# Mutating a nanobody against a Pseudomonas phage tail fiber protein

The target was a tail fiber protein from a Pseudomonas phage, possibly a single domain of it.

Target sequence: MSKLTNYAETALTNHILGKAAYTMPTTVYLALFTADPTDNGTLTAEVPASRGYARQAITSTMSTSSGGSTSQNAADINFGPCVTTSWGTVTHIGIVDSATIGAGNLLFYGPVTASKAVAVGDSLRFAPNNLTVSID

The site consisted mostly of target loops, around Thr44–Ser50, Val83–Thr85 and Thr100–Gly102. The binder was a 120-residue nanobody, numbered here sequentially rather than by an antibody scheme.

Starting nanobody: EVQLVESGGGLVQAGGSLRLSCAASGFTFSIEDMTWYRQAPGKEREWVAAISSEGRTAYADSVKGRFTISRDNSKNTVYLQMNSLKPEDTAVYYCNVEEELPSGRFANYWGQGTQVTVSS

Its third complementarity-determining region (CDR3) reached target Thr44, Pro48, Ala49 and Ile101, while CDR1, CDR2 and the framework touched the surrounding surface. All structures and binding changes described here were computed, not measured. Each candidate was made from, and compared with, the best design so far, called the template.

## p.Asp33Asn + p.Thr57Val + p.Arg105Tyr

Together, these mutations were predicted to be neutral. In CDR1, Asp33 had hydrogen-bonded to target Ser50, whereas Asn33 bonded to Thr85. CDR2 position 57 only grazed target Thr84 as either residue. In CDR3, Tyr105 kept the arginine's packing against target Thr44 and Ala45, added Ala35, and traded a hydrogen bond to Thr44 for one to the Asp36 backbone. Gains and losses here and elsewhere may have cancelled, and the template was retained.

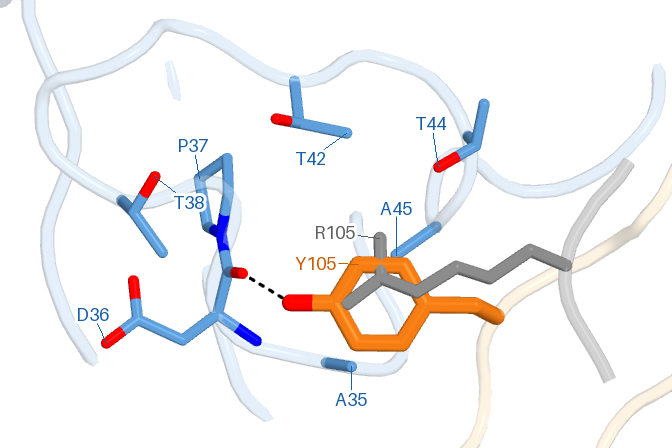
Position 105 in p.Arg105Tyr near target Asp36, Thr44 and Ala45, with the old side chain gray, the new one orange and target residues blue. Throughout, dashed lines are the polar contacts of just the one model drawn; only those that persist from model to model count as bonds in the text.

## p.Ala58Pro + p.Phe106Gln + p.Asn108Leu

This candidate was a far poorer predicted binder. In the template, Ala58 of CDR2 rested against target Val83. In CDR3, Phe106 lay against target Pro48 and formed a backbone-to-backbone hydrogen bond with Thr44, while Asn108 touched Ile101 and Gly102. The candidate could not be placed reliably on the target. Constraining the backbone, removing an aromatic ring or losing an amide could each have contributed.

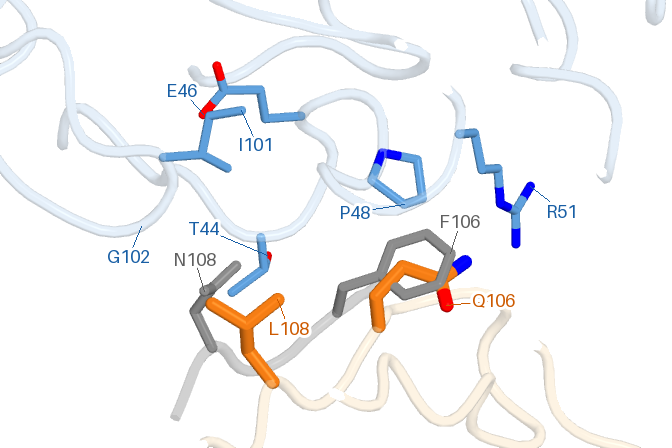
The p.Phe106Gln and p.Asn108Leu mutations beside target Thr44, Pro48, Ile101 and Gly102.

## p.Ser52Asp + p.Glu98His + p.Pro102Glu

The predicted effect of this combination was strongly positive. Like the glutamate before it, His98 in CDR3 touched target Pro48 and hydrogen-bonded to the Ala49 backbone and to Ser50. Its ring may suit a patch that offers both a flat proline surface and polar partners. Asp52 in CDR2 lost the serine's faint contact with target Thr84 and Thr85, and position 102 made no persistent contact before or after.

Elsewhere, binder Tyr37 gained a hydrogen bond to the target Tyr53 backbone and packing against Ile101, and binder Thr35 met Ser50. Binder Asp33, Glu44 and Trp47 lost hydrogen bonds. No single mutation could be credited, and all three entered the template.

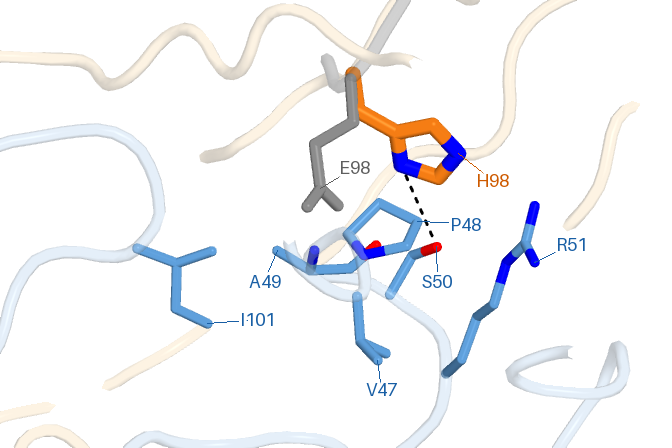
The p.Glu98His mutation beside target Pro48, Ala49 and Ser50.

## p.Asn96Ser

Shortening this CDR3 side chain was predicted to be highly deleterious. Asn96 had rested against target Ala49, and with serine no dependable binding geometry emerged. The smaller residue may have left that contact unsupported in this template, which was kept.

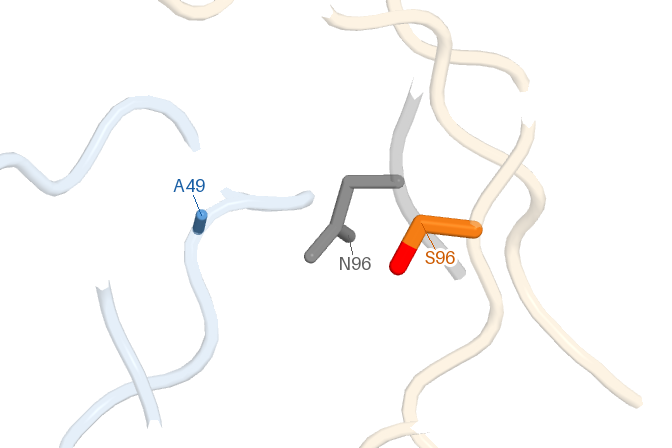
The p.Asn96Ser mutation next to target Ala49.

## p.Asn108Ile

The isoleucine variant was a much poorer predicted binder. In the current template, Asn108 hydrogen-bonded to the target Ala49 backbone and touched Ile101. Isoleucine might seem a natural partner for Ile101, but its side chain cannot form hydrogen bonds, and the modelled complex became uncertain. The position probably needed its polar amide.

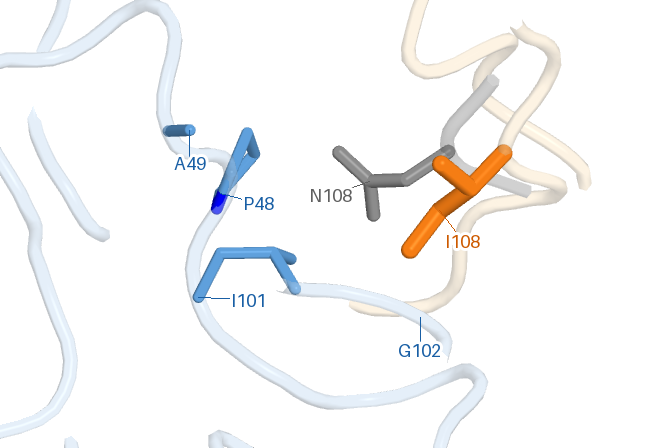
The p.Asn108Ile mutation near target Ala49, Ile101 and Gly102.

## p.Val97Trp

Tryptophan at this CDR3 position was predicted to be advantageous. Neither it nor the valine made lasting contact with the target. Binder Trp47 gained packing against target Ser50, while binder Ala58 lost Val83 and Arg105 lost Ala45. These contacts did not explain the gain, although the larger side chain may have influenced the shape of CDR3. Trp97 was carried forward.

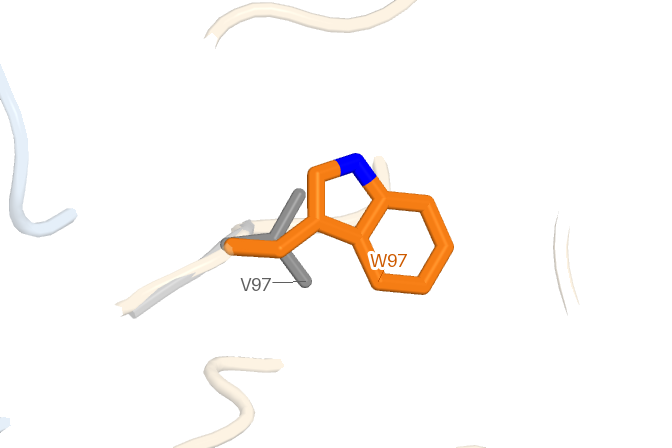
The p.Val97Trp mutation, with no target residue close enough to be drawn.

## p.His98Lys

Here the predicted effect was strongly negative. His98 had combined packing against target Pro48 with hydrogen bonds to the Ala49 backbone and Ser50, and the lysine variant had no well-defined placement. Unlike histidine or the original glutamate, protonated lysine cannot accept a hydrogen bond. That limitation, or its long, positively charged side chain, may have been unsuitable.

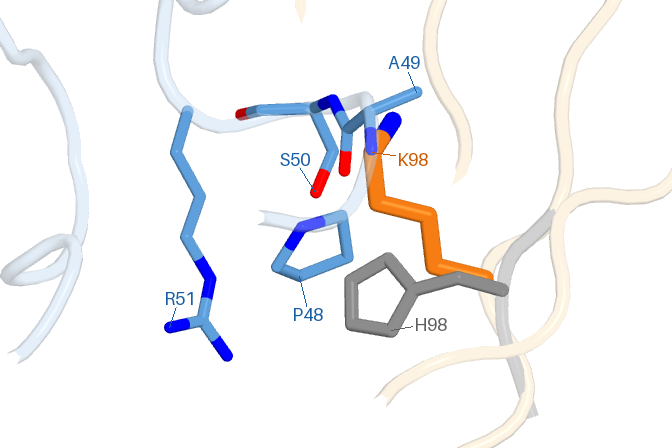
The p.His98Lys variant laid onto the template's pose, near target Pro48, Ala49 and Ser50.

## p.Phe106Leu

This mutation was predicted to be severely damaging, and the binder's position on the target became unclear. Leucine is hydrophobic and could in principle preserve the backbone hydrogen bond to target Thr44. What it lacks is the flat face of phenylalanine, suggesting that aromatic packing against target Pro48 mattered.

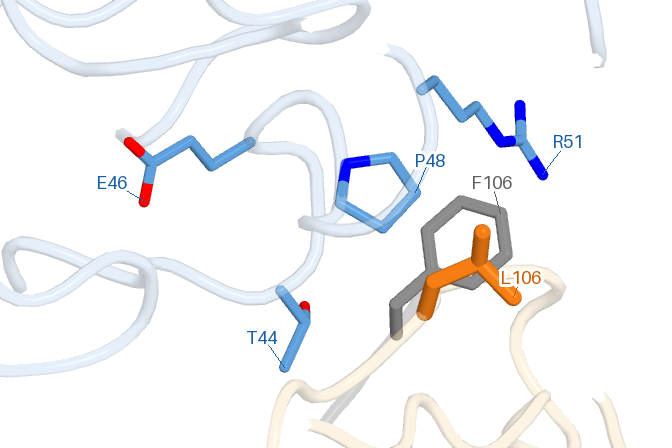
The p.Phe106Leu variant laid onto the template's pose, near target Thr44 and Pro48.

## p.Phe106Ile

Isoleucine at the same position gave a far poorer predicted binder. The nanobody adopted a different pose, in which Ile106 left target Thr44 and Pro48, lay against Tyr29, Ala54 and Gln56, and made a backbone hydrogen bond to Gln56. These new contacts apparently did not compensate for losing the original arrangement.

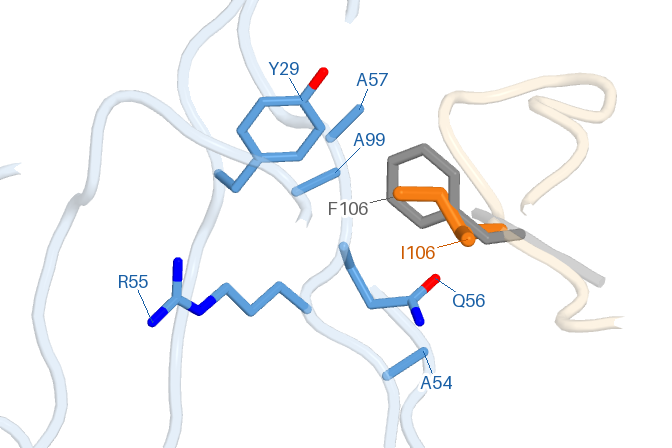
The p.Phe106Ile mutation near target Tyr29, Ala54 and Gln56, with the template laid onto the new pose.

## p.Leu101Val

This CDR3 mutation was predicted to be tolerated, with essentially no change. Binder Leu101 had touched target Thr44, whereas the shorter valine made no lasting contact. That interaction therefore seemed to contribute little, and the template kept its leucine.

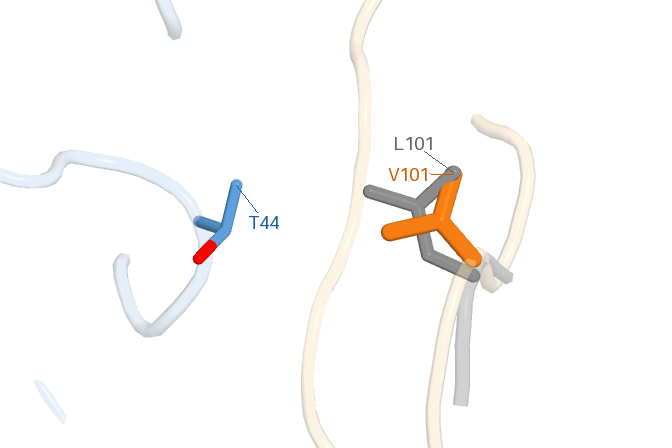
The p.Leu101Val mutation near target Thr44.

## p.Asn96Ser in the Trp97 template

In this background, serine was predicted to be beneficial. Asn96 now only brushed target Ala49, whereas Ser96 hydrogen-bonded to its backbone. Binder Arg105 regained target Ala45, although His98 lost its own bond to Ala49, Thr35 lost packing against Ser50, and Leu101 lost packing against Thr44.

The same mutation had been predicted to be highly deleterious beside Val97. Since the two templates differed only at position 97, tryptophan may have shifted the loop so that a short hydroxyl side chain fitted. Ser96 joined the template.

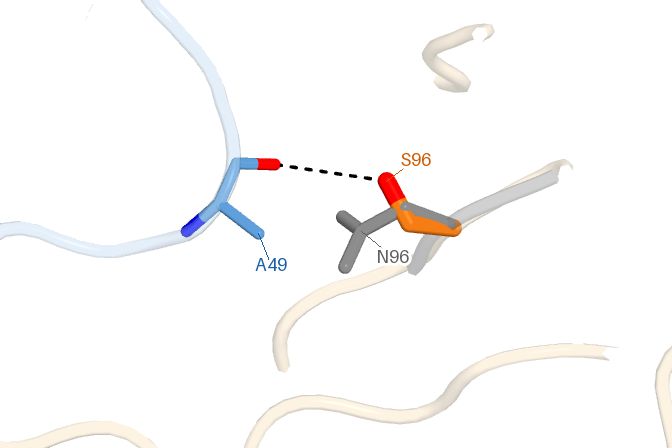
The p.Asn96Ser mutation in the Trp97 template, next to target Ala49.

## p.Phe106Ile in the Ser96 template

The predicted effect of this repeated mutation was strongly negative. The pose changed again, with Ile106 abandoning target Thr44 and Pro48 for Tyr29, Ala54, Gln56 and Ala57, and bonding through its backbone to Gln56. Ser96 had evidently not relieved the apparent need for phenylalanine.

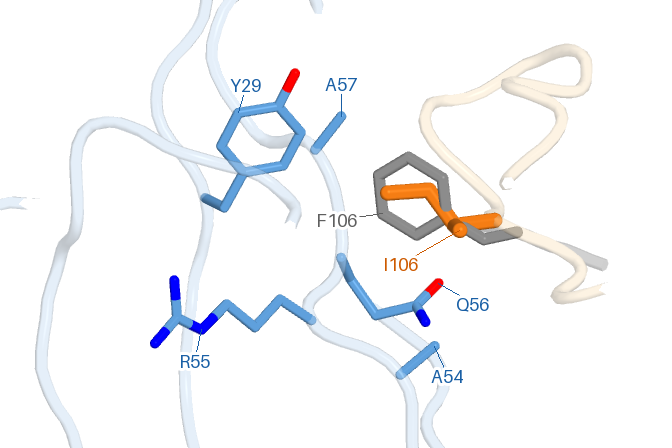
The p.Phe106Ile mutation near target Tyr29, Ala54, Gln56 and Ala57, with the template laid onto the new pose.

## p.Phe106Pro

Proline was predicted to be highly deleterious, and no credible complex was obtained. It removed the aromatic ring that had covered target Pro48, as the other replacements had. It also restricts the backbone and lacks an amide hydrogen, which may have disturbed the pairing with target Thr44.

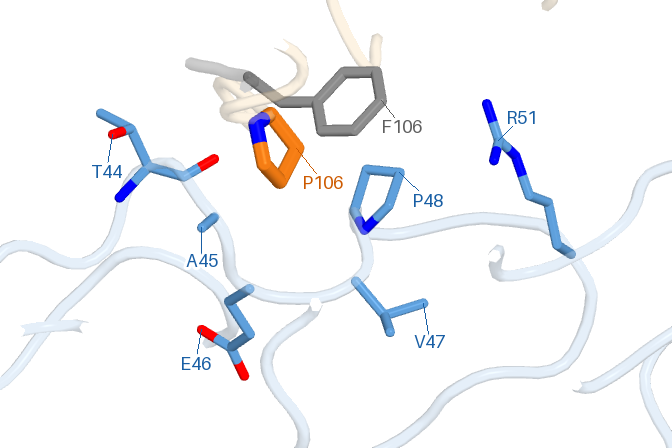
The p.Phe106Pro variant laid onto the template's pose, near target Thr44 and Pro48.

## p.Leu101Lys

Lysine here was predicted to be neutral. Binder Leu101 by now only skimmed target Thr44, and Lys101 had no persistent partner, while binder Arg105 lost contact with Ala45. Tolerance of both valine and lysine suggested a peripheral position. The template was unchanged.

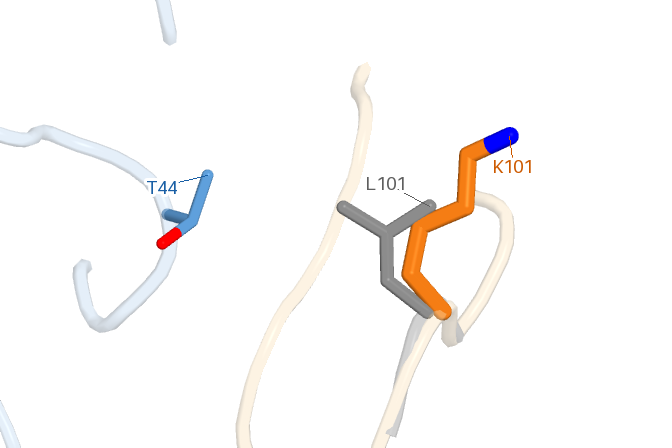
The p.Leu101Lys mutation near target Thr44.

## p.Thr35Asn + p.Ser96Ala + p.Arg105Tyr

This combination was predicted to be severely damaging, and its docking was unresolved. In the template, Thr35 of CDR1 lightly touched target Ala49 and Ser50, Ser96 bonded to the Ala49 backbone, and Arg105 bonded to Thr44 while lying against Thr44 and Ala45. Losing the serine hydroxyl was a plausible cause, particularly as Tyr105 had appeared in a neutral candidate, but no mutation was isolated.

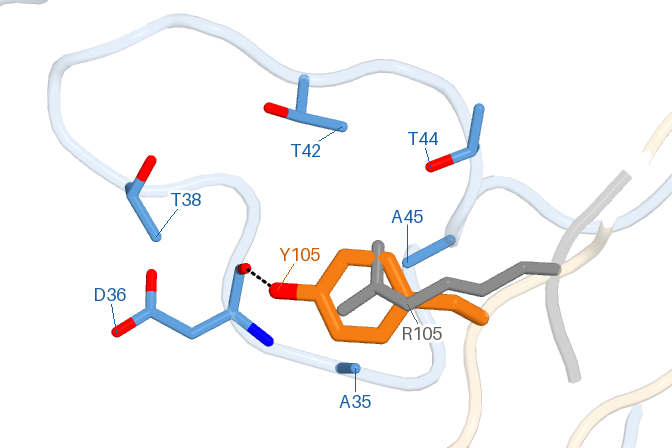
The p.Arg105Tyr mutation near target Asp36, Thr44 and Ala45.

## The resulting design and what the target favors

The best design carried p.Ser52Asp + p.Asn96Ser + p.Val97Trp + p.Glu98His + p.Pro102Glu. It was a far better predicted binder than the starting nanobody, and its interface was modelled with confidence.

Final nanobody: EVQLVESGGGLVQAGGSLRLSCAASGFTFSIEDMTWYRQAPGKEREWVAAIDSEGRTAYADSVKGRFTISRDNSKNTVYLQMNSLKPEDTAVYYCSWHEELESGRFANYWGQGTQVTVSS

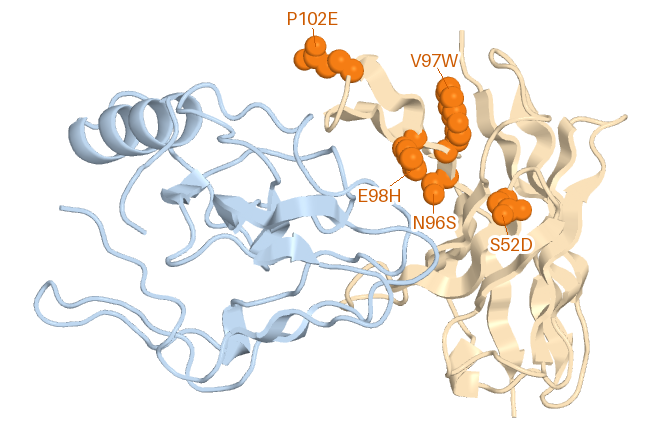
The final complex, with the target pale blue, the binder pale orange and side chains that differ from the start shown as orange spheres.

The predictions favored a CDR3 fitted closely to target Thr44 and Pro48–Ser50. Binder position 106 called for phenylalanine against Pro48, with its backbone paired to Thr44. Histidine at 98 supplied a ring for Pro48 and a hydrogen bond to Ser50. Polar side chains at 108 (asparagine) and 96 (serine, but only alongside Trp97) engaged the Ala49 backbone. Arg105 covered Thr44 and Ala45, although it was never changed alone.

Framework residues, themselves never mutated, completed the modelled interface. Binder Tyr37 and Trp110 presented aromatic surfaces to target Ala49 and Ile101, and Trp47 did so to Ser50, Gly52 and Val83. Binder Glu44 and Arg45 hydrogen-bonded to the Ala57 backbone and Thr100, respectively.

Binder position 101 tolerated both a smaller and a charged side chain. The predictions argued against aliphatic residues or proline at 106, lysine at 98, isoleucine at 108, and serine at 96 beside Val97.